# Shaping a minibinder for a HIT domain protein

A histidine, the middle one of the triad that gives HIT proteins their name, lies within the site considered here. The target is a HIT domain-containing protein from an Anaerolineales bacterium, possibly just one domain of it. The binder has 64 residues, forming two helices and a C-terminal loop.

Target sequence: MKAGLLRRLFRLARTPLAGYLVGLAFTYFSFAIPARRLRETTTLVAFHHPQPSYPVHILIVAKKQLTDVTAVGEADVAFMQDLFAVTGSLVAELGLAPAGYRLISNGGAFQDVKHLHFHLVAGE

Starting binder: MSLRQEISDFFLEIVGEVDEFADEVRRENADGDDDDAEELLAILNEIRNFLLYMAFKFADRPIQ

This is the structural model for those sequences.
Amino acid sequence: MKAGLLRRLFRLARTPLAGYLVGLAFTYFSFAIPARRLRETTTLVAFHHPQPSYPVHILIVAKKQLTDVTAVGEADVAFMQDLFAVTGSLVAELGLAPAGYRLISNGGAFQDVKHLHFHLVAGE
Amino acid sequence: MSLRQEISDFFLEIVGEVDEFADEVRRENADGDDDDAEELLAILNEIRNFLLYMAFKFADRPIQ
Repeated sequence: MKAGLLRRLFRLARTPLAGYLVGLAFTYFSFAIPARRLRETTTLVAFHHPQPSYPVHILIVAKKQLTDVTAVGEADVAFMQDLFAVTGSLVAELGLAPAGYRLISNGGAFQDVKHLHFHLVAGE
Repeated sequence: MSLRQEISDFFLEIVGEVDEFADEVRRENADGDDDDAEELLAILNEIRNFLLYMAFKFADRPIQ
């Protein structure tokens, strides 16, 4: 029900001017909120967890609508490559190897956000 | 389910709607000659990233 209203609003925003105005509003809100991306590829985005449970707690989130790792298939090879490349580059940039890190993906009852994501955690 | 988790679920639902809209914009710009469509897709990506961030912000269990 709510999705139908939102779709009508987004379709109205398809015009060049309306789309520009929506983008300006979003840009102003994003500027006021420190939601900075650490990495972004065509298949994923990575950012600091807004409620971190570890001194280093990074979310690496698939762009495609996949529930969990069991939904990943042959069509998702680019995502698989991006995941490990981004993980490796973050581990190197942040110097996580000496003290250790974990890369975690939850499924089923352990997953509160039903959209494929990985936690890169360190400092515990 | 807590109110926070309901808000998280709602943000994730909206991410799905943004993705459907972005796919429709791509189909209508199949000729690849509309710079305004490409600008809209970039804006939708920014909105999507923000909504996704908010879904994680409101999830009940941050490590889940």

Every structure and every verdict on binding here is computed, not measured. Each round mutates the incumbent, the best binder so far, and is judged against it.

## 1. What does I to V at position 63 do?

In the binder's terminal loop, I63 rests against target Y54 and H119, and its backbone hydrogen-bonds to N106 and H119. The mutation is predicted to be damaging. Valine still meets Y54 and H119 and adds H57, but the backbone bonds disappear. The longer isoleucine probably holds the loop where they can form.

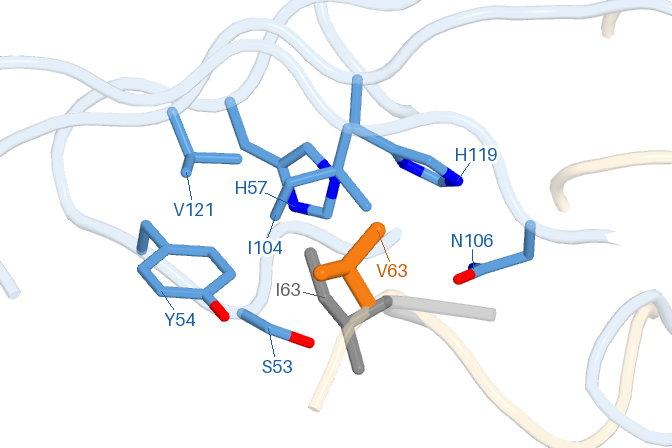
I to V at binder position 63 near target Y54, N106 and H119, with the old side chain gray, the new one orange and target residues blue. Throughout, dashed lines are the polar contacts of just the one model drawn; the text counts only contacts that most of the models share.

## 2. What follows from E to T at position 24?

E24, in the binder's first helix, forms a salt bridge with target R7. The modelled interface deteriorates. Short, uncharged threonine finds no lasting partner, and binder A59 loses its backbone bond to target Q51. The missing charge pair is the likeliest cause.

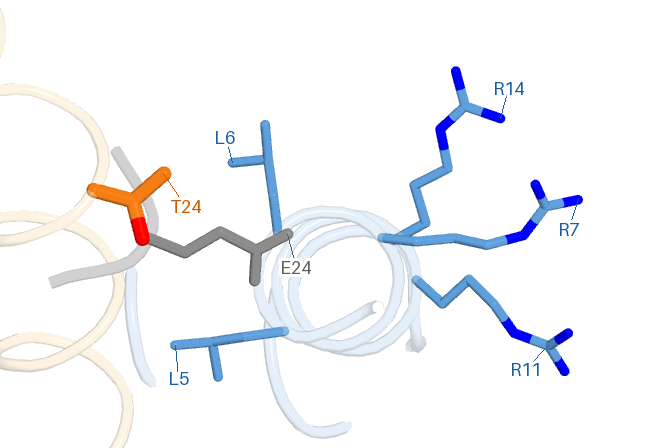
E to T at position 24, with target R7 and R11.

## 3. How does I to V at position 14 fare?

I14, also in the binder's first helix, has no persistent contact with the target. The mutation is predicted to be tolerated, and the incumbent stays. Valine makes no lasting contact either, so the lost carbon presumably matters little.

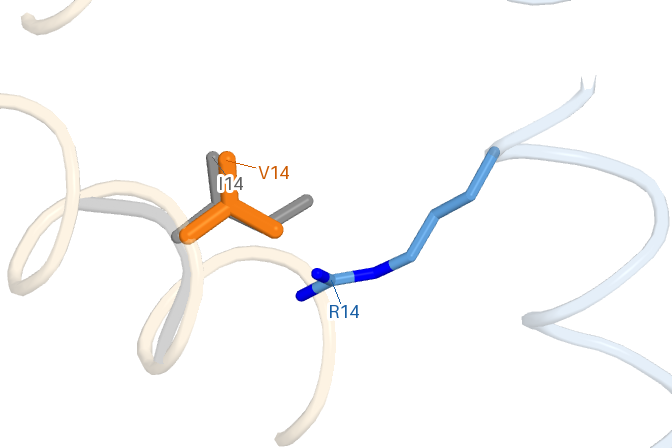
I to V at position 14 near target R14, with the old binder laid onto the new pose.

## 4. What about Q to G at position 64?

The binder's last residue lies against target F110 and D112, with backbone bonds to N106 and H117. The modelled interface improves, making this the incumbent. Glycine trades those contacts for a backbone-to-backbone bond with D112. Binder R61 now leans on target F110 and bonds to its backbone, although binder K57 and A59 lose their backbone bonds to target Q51. Removing the side chain may give the loop room to settle.

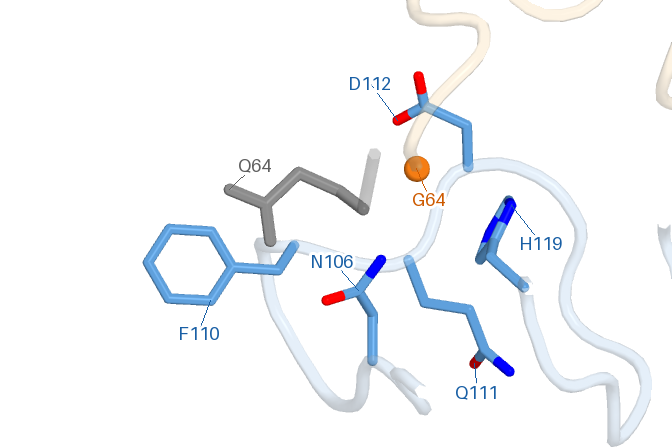
Q to G at position 64, with target N106, F110 and D112.

## 5. What comes of F to Y at position 11, V to F at 25 and K to R at 57?

Binder F11 and V25, in the first helix, have no regular target partners, while K57, ending the second, touches target P50. The set is predicted to be tolerated and is not kept. Binder Y11 grazes target L24, F25 meets target R8, and R57 spans target P50 and Q51. These added contacts do not explain the level result.

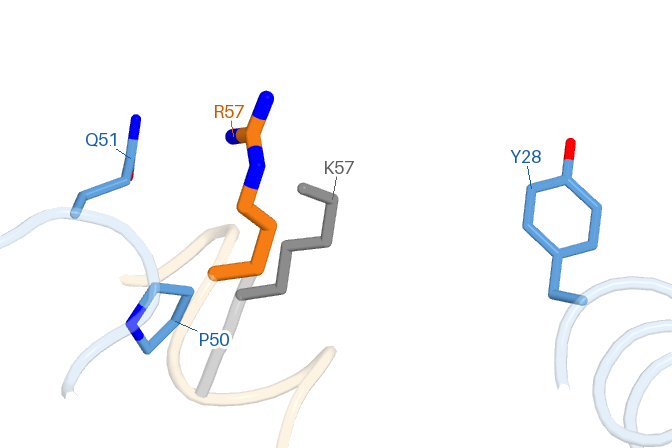
K to R at position 57, with target P50 and Q51.

## 6. What does N to Q at position 45 do?

From the binder's second helix, N45 hydrogen-bonds to target E40. Lengthening it is predicted to be damaging. Glutamine lies against target K63 instead, suggesting that the bond to E40 needs an amide at asparagine's reach.

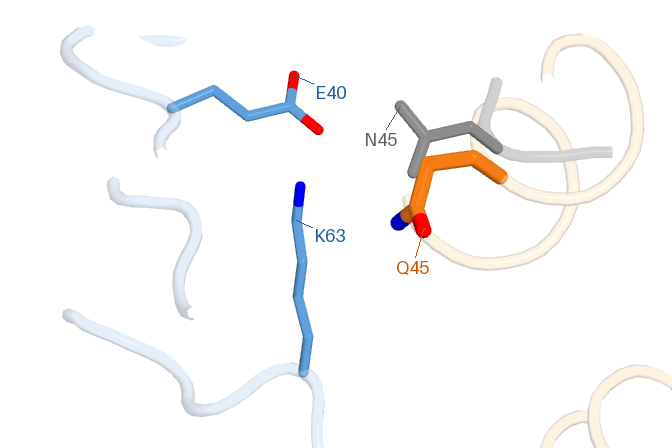
N to Q at position 45, with target E40 and K63.

## 7. How do F to L at position 21, N to Y at 49 and D to E at 60 fare?

Binder F21 contacts target L5 and L9, N49 hydrogen-bonds to target E40, and D60 skims target D112. Together the mutations are predicted to be advantageous, and all pass into the incumbent. Binder L21 loses its contacts and E60 stays peripheral. Y49 covers target R37, V45 and F47 and bonds to the A35 backbone. A ring plausibly suits this largely nonpolar patch, but this round cannot apportion credit.

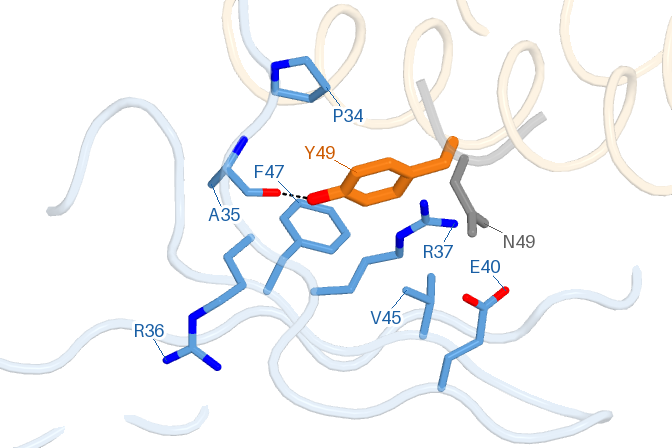
N to Y at position 49, with target A35, R37, V45 and F47.

## 8. What happens with M to F at position 54?

M54, in the binder's second helix, does not consistently reach the target. The modelled interface holds level, so methionine stays. Phenylalanine finds no partner either, leaving its ring apparently unused.

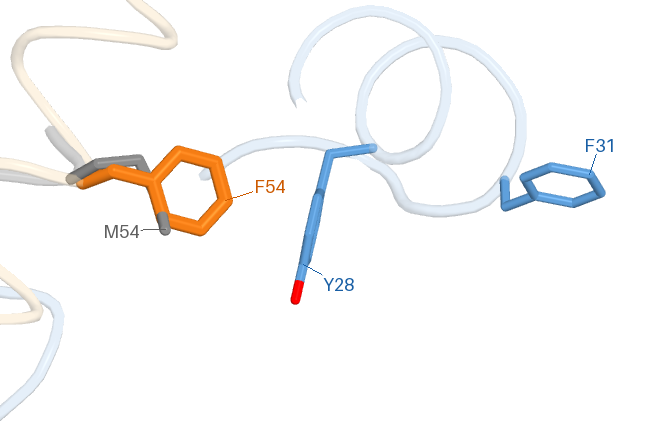
M to F at position 54, with target Y28 and F31.

## 9. And with L to A at position 51?

Binder L51, a turn earlier, likewise lacks a lasting target contact. Trimming it is predicted to be tolerated, and the incumbent stands. Alanine is also out of contact, so the interface seems not to need bulk here.

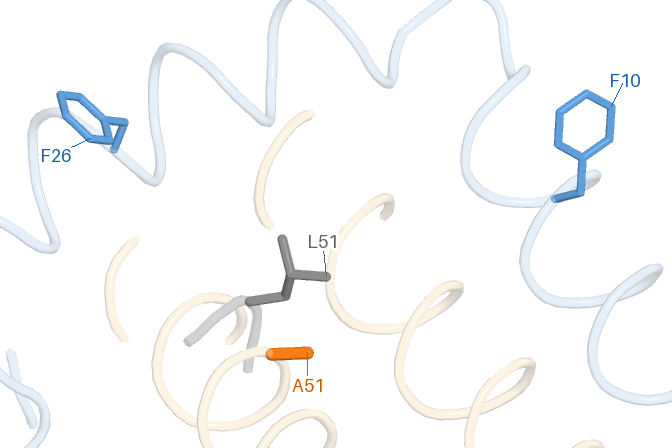
L to A at position 51, with target F10 and F26.

## 10. What follows from Y to N at position 49?

Binder Y49 covers target R37, V45 and F47 and bonds to the A35 backbone. With asparagine restored, the modelled interface deteriorates. N49 only brushes target R37, E40 and V45, and binder Y53 loses target P34 and A35. This lone reversal supports tyrosine's part in round 7, probably through filling the patch.

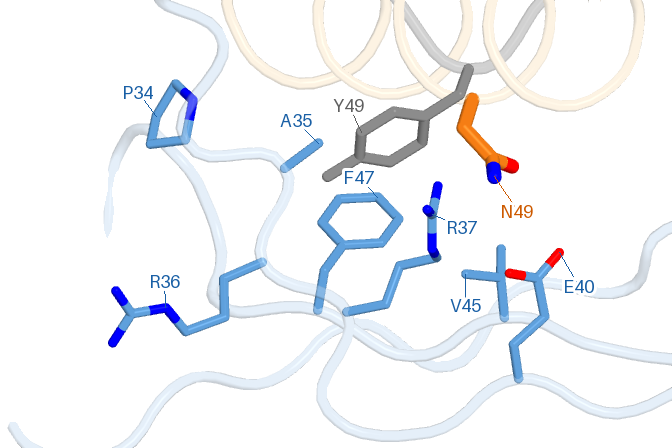
Y to N at position 49, with target R37, E40, V45 and F47.

## 11. What does A to V at position 59 do?

In the binder's loop, A59 lightly touches target D112 and V113. The mutation is predicted to be tolerated and is not adopted. Valine sits more firmly against both and makes a backbone bond to target Q51, but binder R61 lets go of target F110. Gain and loss may cancel.

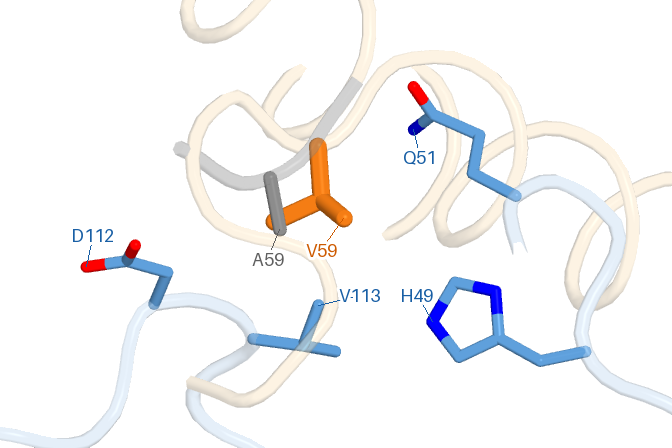
A to V at position 59, with target Q51, D112 and V113.

## 12. How does F to N at position 56 fare?

Binder F56, late in the second helix, nestles among target F47, P50, L59, V61, V113 and H117. The modelled interface deteriorates sharply. Asparagine retains only P50 and L59. A small polar amide probably leaves this hydrophobic pocket underfilled, and is costly to bury.

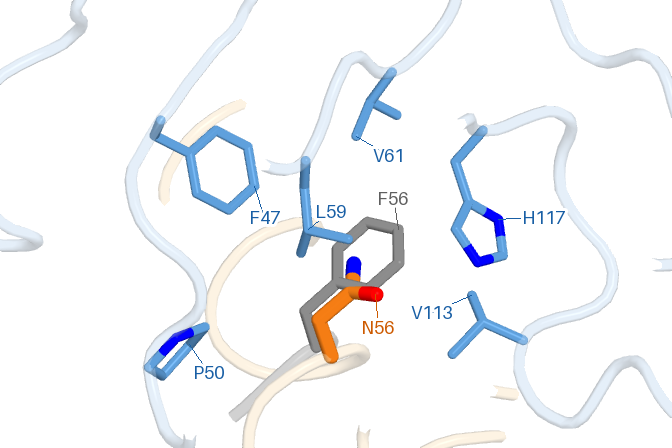
F to N at position 56, with target F47, P50, L59, V61, V113 and H117.

## 13. What comes of Y to I at position 49, L to W at 52 and F to N at 56?

Along the binder's second helix, Y49 covers the patch around target V45, L52 touches target V61, and F56 fills its pocket. The combination is predicted to be severely damaging. No reliable bound arrangement emerges, so new contacts cannot be described. N56 alone brings a large predicted loss, which leaves the effects of I49 and W52 unknown.

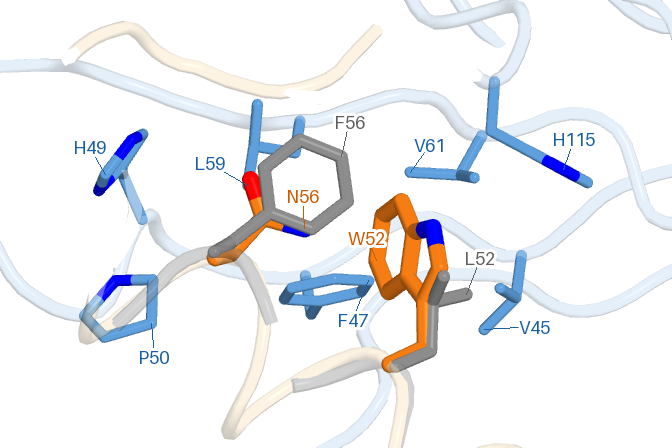
F to N at position 56 and L to W at 52, laid onto the earlier design's pose near target F47, L59 and V61.

## 14. What about K to Y at position 57?

Binder K57 touches target P50. The mutation is predicted to be advantageous and joins the incumbent. Tyrosine lies against P50 and Q51 and hydrogen-bonds to Q51, while binder Y49 settles onto target A35. Arginine also reaches P50 and Q51 in round 5, so the ring or the added bond may make the difference.

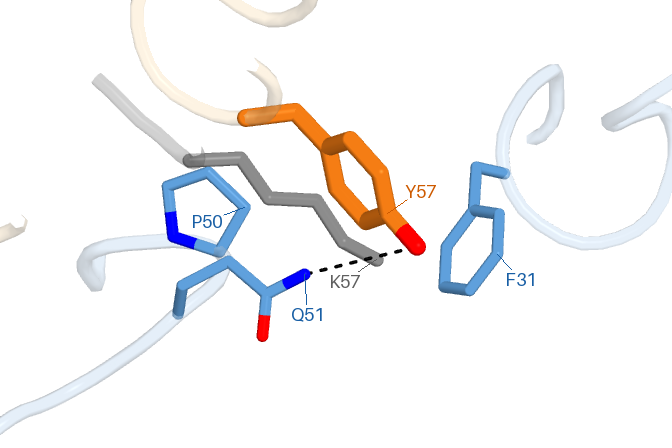
K to Y at position 57, with target P50 and Q51.

## 15. What follows from V to Y at position 25, N to D at 45, A to F at 55 and Y to L at 57?

Binder V25 has no regular partner, N45 bonds to target E40, A55 grazes target V113, and Y57 engages target P50 and Q51. The modelled interface deteriorates markedly. Binder Y25 stays unengaged and F55 meets target V113. D45 pairs with target R37 but brings negative charge close to E40, and L57 keeps its neighbours without the hydrogen bond. Repulsion and lost bonds may contribute, though no mutation is isolated.

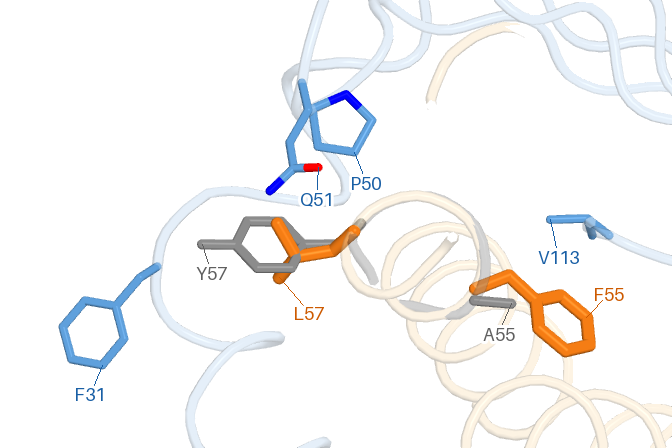
Y to L at position 57 and A to F at 55, with target P50, Q51 and V113.

## 16. How do V to F at position 15, L to Y at 21, I to V at 47 and Y to F at 49 fare?

Binder V15 skims target Q65, L21 skims target R8, and I47 has no firm contact. Y49 covers its patch and bonds to the target A35 backbone. The modelled interface improves, and all four enter the incumbent.

The binder shifts its pose. Its F15 meets target H115, Y21 bonds to target R8 and touches L12, and V47 reaches target F26. F49 gives up the hydrogen bond but keeps the patch and adds target F29. Binder E13 also gains a salt bridge with target R14. Broader contact along both helices is a plausible reason, with no single mutation credited.

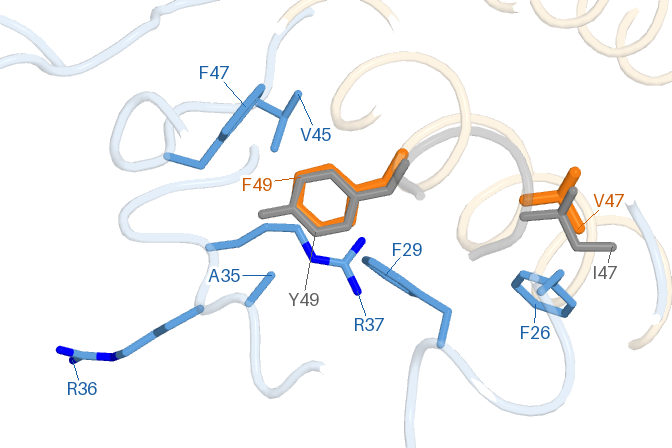
Y to F at position 49 and I to V at 47, with target F26, F29, V45 and F47.

## 17. What comes of E to Y at position 13, E to F at 39 and Y to L at 53?

Binder E13 pairs with target R14, E39 grazes target K2, and Y53 lies against target F29, A35, F47 and P50. This set is predicted to be damaging. Binder Y13 swaps the salt bridge for contact with target L6, F39 finds no partner, and L53 meets only target I33 and F47. Binder V47 also loses target F26. The lost charge pair, the lost ring or both could be responsible.

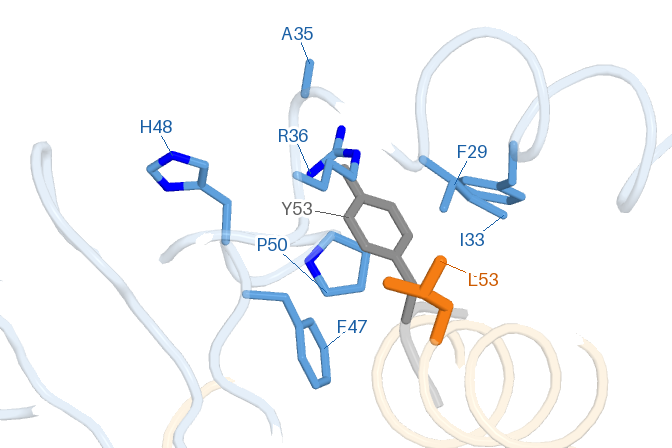
Y to L at position 53, with target F29, I33, A35, F47 and P50.

## What does this target want from a binder?

The best design comes from round 16 and carries the mutations of rounds 4, 7, 14 and 16, later ones replacing earlier ones. Its modelled interface is confident and far better than the starting one.

Final binder: MSLRQEISDFFLEIFGEVDEYADEVRRENADGDDDDAEELLAILNEVRFFLLYMAFYFAERPIG

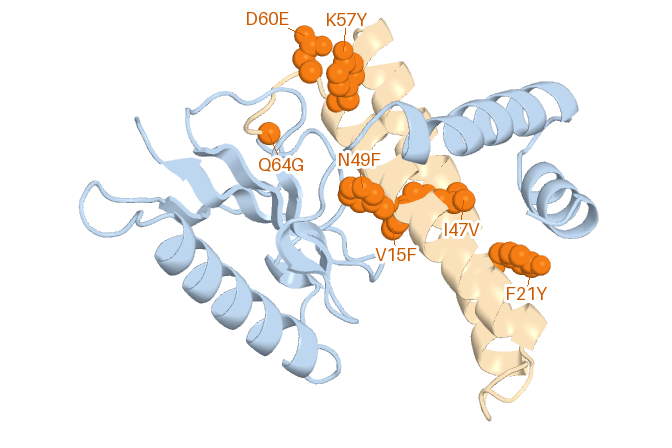
The final complex, with the target pale blue, the binder pale orange and side chains that differ from the start as orange spheres.

The predictions favor aromatic side chains along the binder's second helix. F56 fills the pocket beside target F47, L59 and H117, tyrosine or phenylalanine at 49 covers target V45 and F47, and Y57 engages target P50 and Q51. Binder F15, Y21 and Y53 also make contacts, though none is tested alone.

Around that core, the models prefer asparagine at 45, facing target E40, and a loop ending in isoleucine and glycine, with binder R61 against target F110 and D112. Glutamate is favored over threonine at 24, although its salt bridge is absent from the final model. Binder positions 14, 51 and 54 appear indifferent to the substitutions tried.

The predictions argue against a small polar residue at 49 or, above all, 56, a longer amide at 45 and a shorter side chain at 63. More tentatively, they discourage negative charge beside target E40.